# Side-chain variants of a minibinder against a GNAT family protein

The target was a GNAT family protein from Bacillaceae.

Target sequence: MELESVFEQFPLLETERFYLRQLKIEDAPQIFSYFSQDPVTKYYNLESFTQGQQALELIEKFNQGYIEKRQIRWGAELKETGTLVGTCGFHAIDAKHLKAEIGYELHPDYWGKGMMPEITKEILKFGFGEMGLNRIEALYHPQNEQSWAVLKKGGFEYEGTLRKRWFDKDSFVDAAIASIIKIP

Starting sequence of the 70-residue minibinder: SEKKRLEIELLQLLITIAKKLLRQTKAEQREGARTGKLTRAEKVAIAQTIRDLKAEIPALKVELRRVQLQ

All structures and effects on binding described here were computed, and none has been tested by experiment.

## 1. I17H

The starting design served as the current lead. Its I17, on the first helix, lay against target I25 and P29 and was changed to histidine. Introducing I17H was predicted to lower binding sharply. The variant had no reliable placement on the target, so its contacts were unknown. A polar imidazole ring was presumably a poor partner for two hydrocarbon side chains, and I17 was retained.

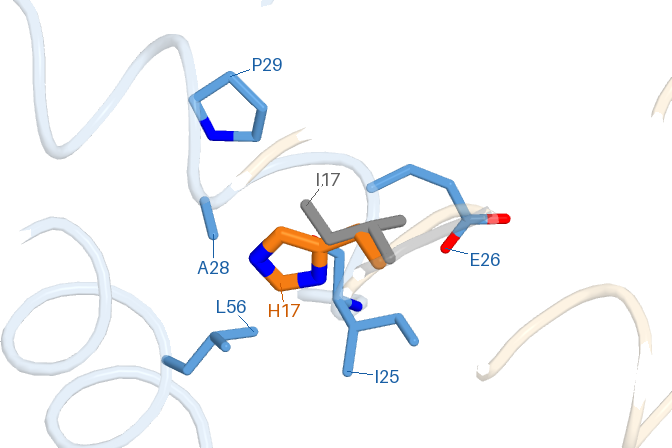
I17H laid onto the current lead's pose near target I25, E26, A28, P29 and L56, with the old side chain gray, the new one orange and target residues blue. In every panel, a dashed line is a polar contact in that particular model; the text goes by what most predictions agree on, which may be fewer bonds.

## 2. I17N

Asparagine, a small amide, replaced the same isoleucine opposite target I25 and P29. After I17N, the binder was expected to hold the target far more loosely than the current lead did. No dependable model of the complex emerged. An amide gives up hydrogen bonds to water when buried, and these nonpolar side chains probably offered nothing in return. The mutation was dropped.

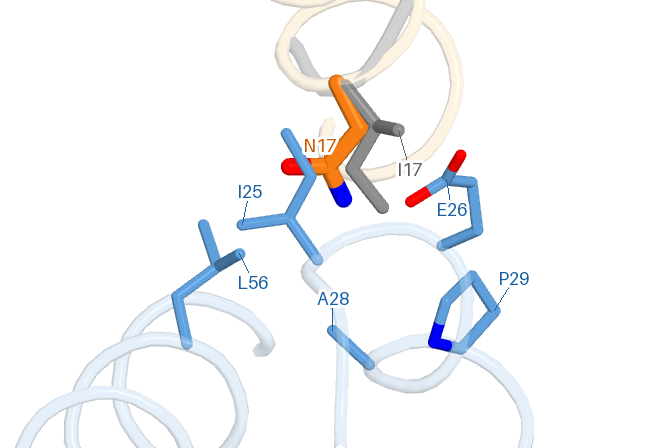
I17N superimposed on the current lead's pose, with target I25, E26, A28, P29 and L56.

## 3. L13Y

Binder L13, one helical turn from I17, sat among target A28, P29, G52 and L56 and was changed to tyrosine. With L13Y in place, predicted binding decreased greatly relative to the current lead, and the binding geometry became uncertain. Alanine and glycine let a partner come close to the target backbone, which may have left little room for a long, rigid phenol. Leucine stayed.

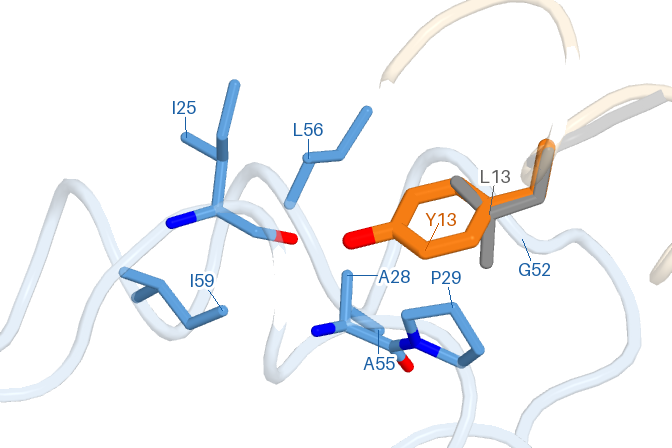
L13Y laid onto the current lead's pose, among target residues including A28, P29, G52 and L56.

## 4. L14I

Binder L14, which touched target P29, was exchanged for its isomer isoleucine. In the L14I variant, modeled recognition of the target was much poorer than in the current lead. There were no trustworthy contacts to explain so large an effect. Moving the branch to the β carbon, next to the backbone, may have disturbed the helix or its approach to the proline. The mutation was not kept.

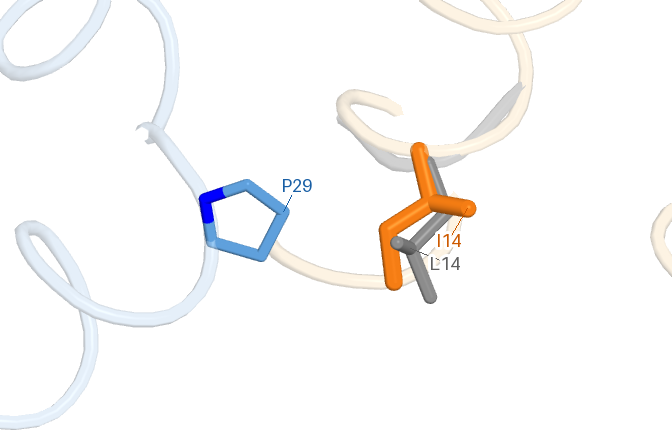
L14I overlaid on the current lead's pose beside target P29.

## 5. L13F

Phenylalanine took the place of binder L13 in its niche between target A28, P29, G52 and L56. The predicted affinity conferred by L13F trailed that of the current lead by a wide margin. The variant could not be positioned with confidence and was set aside. Since phenylalanine lacks the hydroxyl of tyrosine, the size or flatness of the ring was the likelier difficulty in both designs.

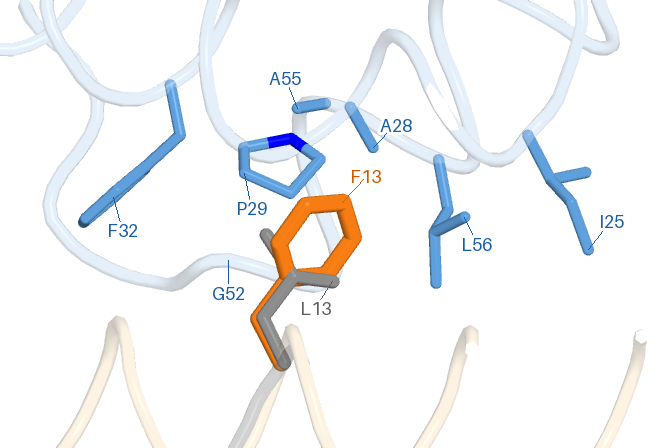
L13F superimposed on the current lead's pose, near target residues including A28, P29, F32, G52 and L56.

## 6. I17Y

This design put tyrosine where binder I17 met target I25 and P29. The I17Y variant was predicted to bind far less strongly. Its arrangement on the target remained unresolved. Aromatic rings often stack well on proline, but a ring this large may have held the binder helix too far away for neighboring side chains to pack. The current lead was unchanged.

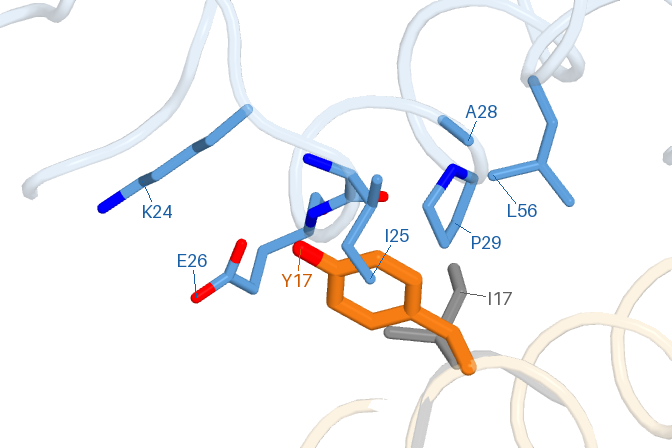
I17Y laid onto the current lead's pose, with target K24, I25, E26, A28, P29 and L56.

## 7. L13M

Methionine, close to leucine in volume, replaced binder L13 against target A28, P29, G52 and L56. Introducing L13M lowered computed binding severely. No convincing bound structure was obtained, and leucine was kept. Nonpolar character and a similar size were apparently insufficient here: an unbranched chain fills space differently and loses more conformational freedom when held in place.

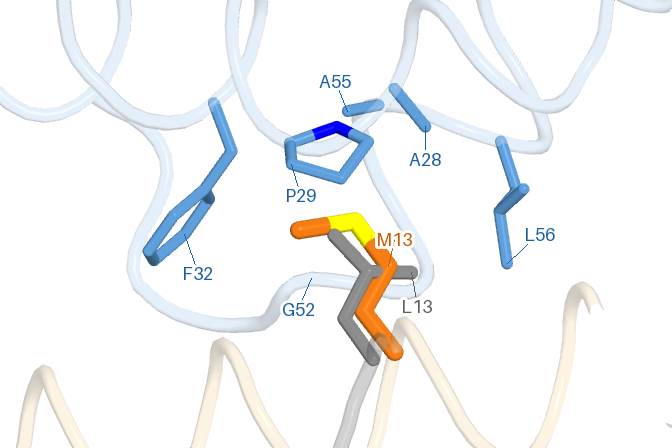
L13M with target A28, P29, F32, G52, A55 and L56.

## 8. I17M

Methionine was also substituted for binder I17, the partner of target I25 and P29. After I17M, the binder's predicted hold on the target was much looser than that of the current lead. The new contacts could not be established. Because the side chain remained nonpolar, the result suggested that the compact, branched shape of isoleucine mattered too. The mutation was discarded.

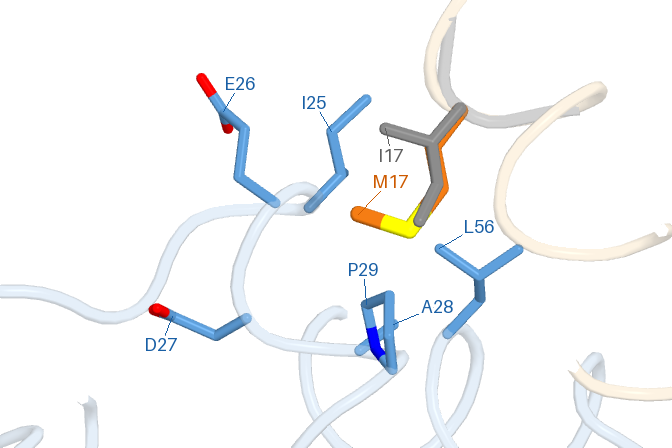
I17M overlaid on the current lead's pose, with target I25 through P29 and L56.

## 9. I17T

Threonine preserved the β-branching of binder I17 in a shorter, hydroxyl-bearing side chain, at the position facing target I25 and P29. For the I17T variant, binding was expected to decrease steeply relative to the current lead. Modeling gave no secure placement, and I17 remained. Branching alone seemed inadequate, probably because the hydroxyl was costly to bury against a nonpolar surface.

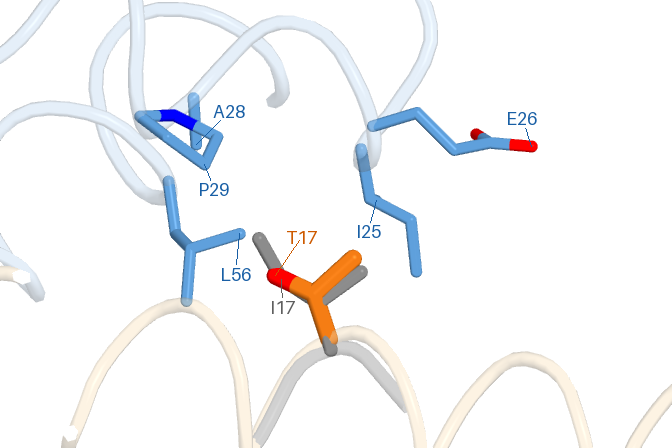
I17T superimposed on the current lead's pose, with target I25, E26, A28, P29 and L56.

## 10. E2R

Binder E2, near the start of the first helix, had no stable contact with the target. Arginine reversed its charge and lengthened its reach. In the E2R variant, predicted recognition of the target was improved over the current lead.

R2 formed a salt bridge with target D38 and a hydrogen bond to the backbone of target S36. Elsewhere, binder L6 gained packing against target S36 and binder L10 against target F32, while binder R5 lost its hydrogen bond to the backbone of target T50. Pairing opposite charges probably anchored this end of the helix and adjusted its seating. The E2R design became the current lead.

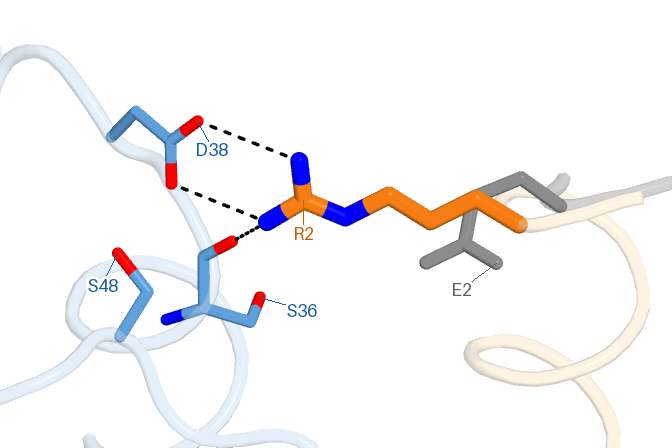
E2R with target S36, D38 and S48.

## 11. L14R

With R2 carried forward, arginine replaced binder L14, which rested on target P29. The computed affinity conferred by L14R exceeded that of the current lead.

R14 still packed against P29, and binder I17 gained a contact with target L56. No new salt bridge appeared, so the contacts gave only a partial explanation. Like leucine and unlike isoleucine, arginine is unbranched at the β carbon and well suited to a helix. Its aliphatic stem may have preserved the packing while its charge complemented a generally acidic target. E2R/L14R became the current lead.

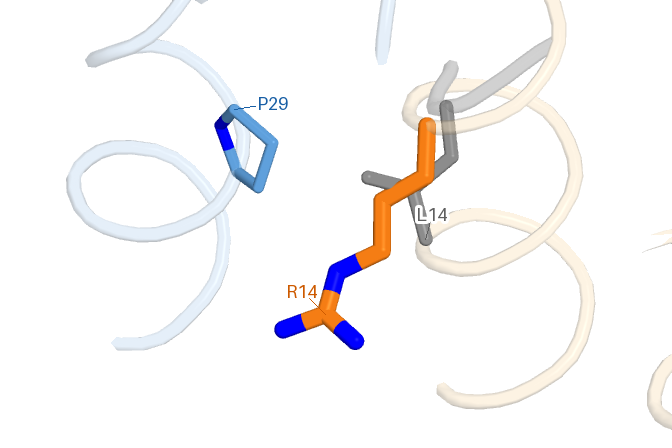
L14R beside target P29.

## 12. L13Q

In the current lead, binder L13 touched target F32 as well as A28, P29, G52 and L56. It was changed to glutamine. The L13Q variant was expected to bind much less strongly. It had no well-defined position on the target and was not pursued. Glutamine likely combined the flexibility of methionine with the cost of removing an amide from water.

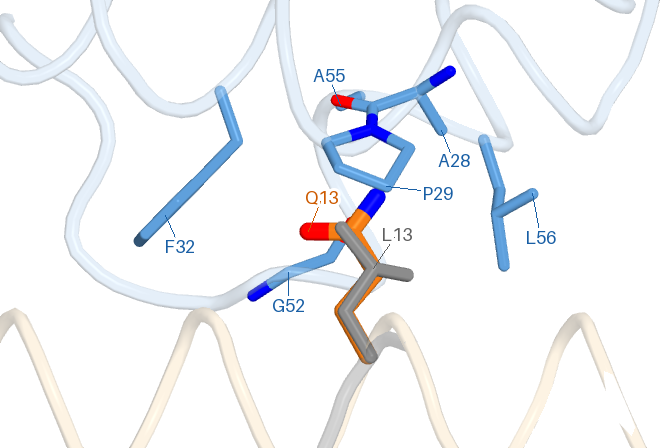
L13Q laid onto the current lead's pose, with target A28, P29, F32, G52, A55 and L56.

## 13. I17V

Binder I17, now in contact with target I25, P29 and L56, was shortened by one carbon to valine. Introducing I17V was predicted to raise binding to the target.

V17 kept the contacts with I25 and P29 but no longer reached L56, so added packing did not account for the gain. Valine may have let the helix settle more comfortably while remaining nonpolar and β-branched. The contrast with threonine, of nearly the same shape, pointed to a need for hydrocarbon here, although threonine was tried before the arginines were added. E2R/L14R/I17V became the current lead.

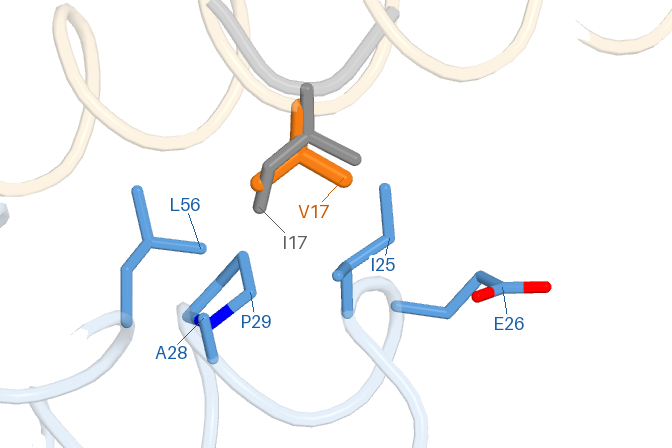
I17V with target I25, E26, A28, P29 and L56.

## 14. L13N

Asparagine, which branches at the same carbon as leucine, replaced binder L13 amid target A28, P29, F32, G52 and L56. After L13N, the modeled binder held the target far more loosely than the current lead did. No credible binding geometry was found, and L13 was retained. A short, planar amide presumably could neither fill the space left by leucine nor satisfy its hydrogen bonds there.

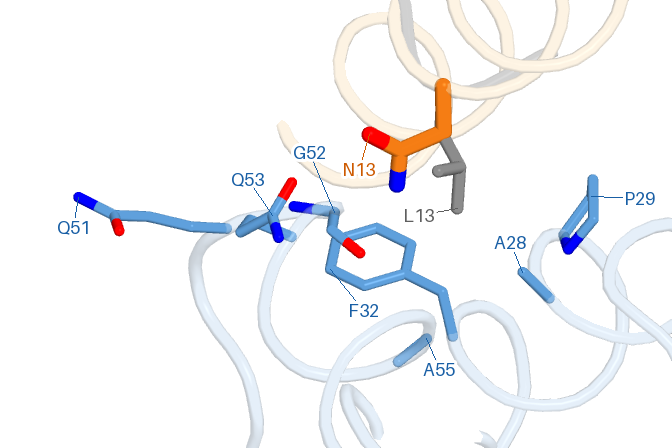
L13N overlaid on the current lead's pose, near target residues including A28, P29, F32 and G52.

## 15. K20I

Binder K20, which leaned on target I25, was changed to isoleucine. With K20I in place, binding was expected to stay roughly level with the current lead. I20 touched the same target residue. The methylene groups of lysine probably already supplied the nonpolar surface this contact could use, and the mutation was not carried forward.

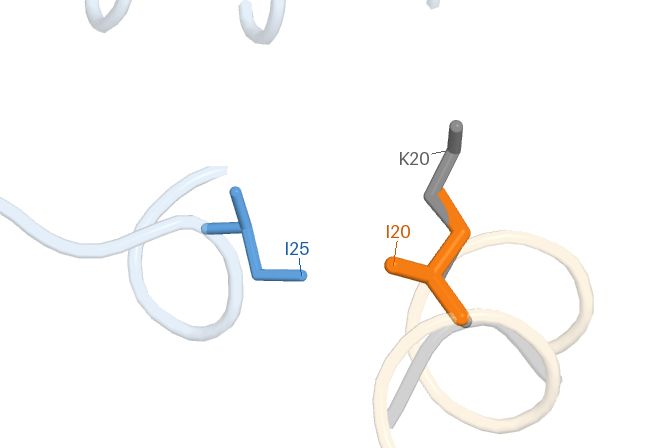
K20I beside target I25.

## 16. L6I

Isoleucine replaced binder L6, which in the current lead lay against target S36. In the L6I variant, predicted recognition of the target was about equal to that of the current lead. I6 contacted target F32 as well as S36, but the extra packing brought no evident benefit. This site seemed more tolerant of β-branching than binder position 14. The current lead kept L6.

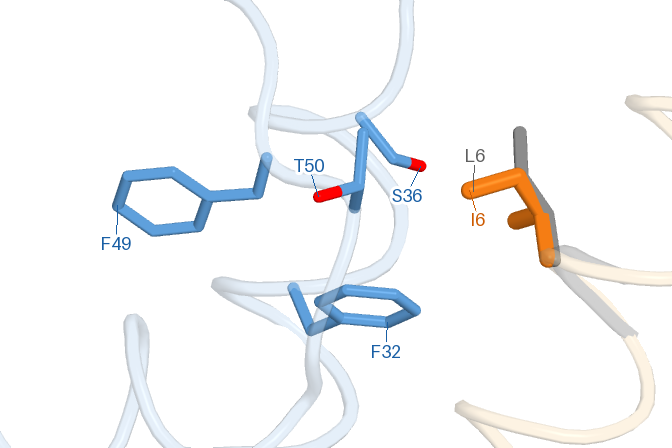
L6I with target F32, S36, F49 and T50.

## What the predictions favored

The best design overall was E2R/L14R/I17V, which ranked far above the start in predicted binding and had a confidently modeled interface.

Its sequence: SRKKRLEIELLQLRITVAKKLLRQTKAEQREGARTGKLTRAEKVAIAQTIRDLKAEIPALKVELRRVQLQ

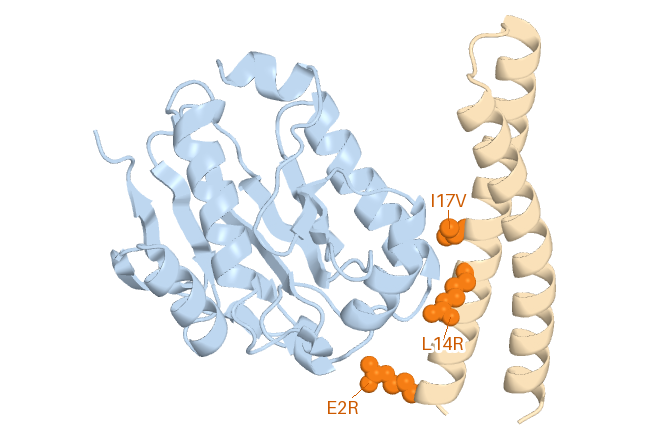
The whole final complex, with the target pale blue, the binder pale orange and the side chains changed by E2R/L14R/I17V as orange spheres.

The binder's first helix carried the interface. Its L10, L13 and V17 covered a largely nonpolar patch formed by target I25, A28, P29, F32, G52 and L56. Binder E9 packed against target F32 and Q51 and hydrogen-bonded to the backbone of G52, while binder L21 met target I25 and E26. Binder positions 9, 10 and 21 were never varied, so their preferences remained unknown.

Around this patch, the predictions favored arginine at binder position 2, within reach of target D38 and the S36 backbone, and at position 14, against target P29. They accepted either leucine or isoleucine at position 6, and either lysine or isoleucine at position 20.

At the center, the predictions favored branched aliphatic side chains of closely matched size: leucine at binder position 13, and valine ahead of isoleucine at position 17. The substitutions they marked as ones to avoid were isoleucine at position 14, and aromatic rings, polar groups or flexible methionine at positions 13 and 17.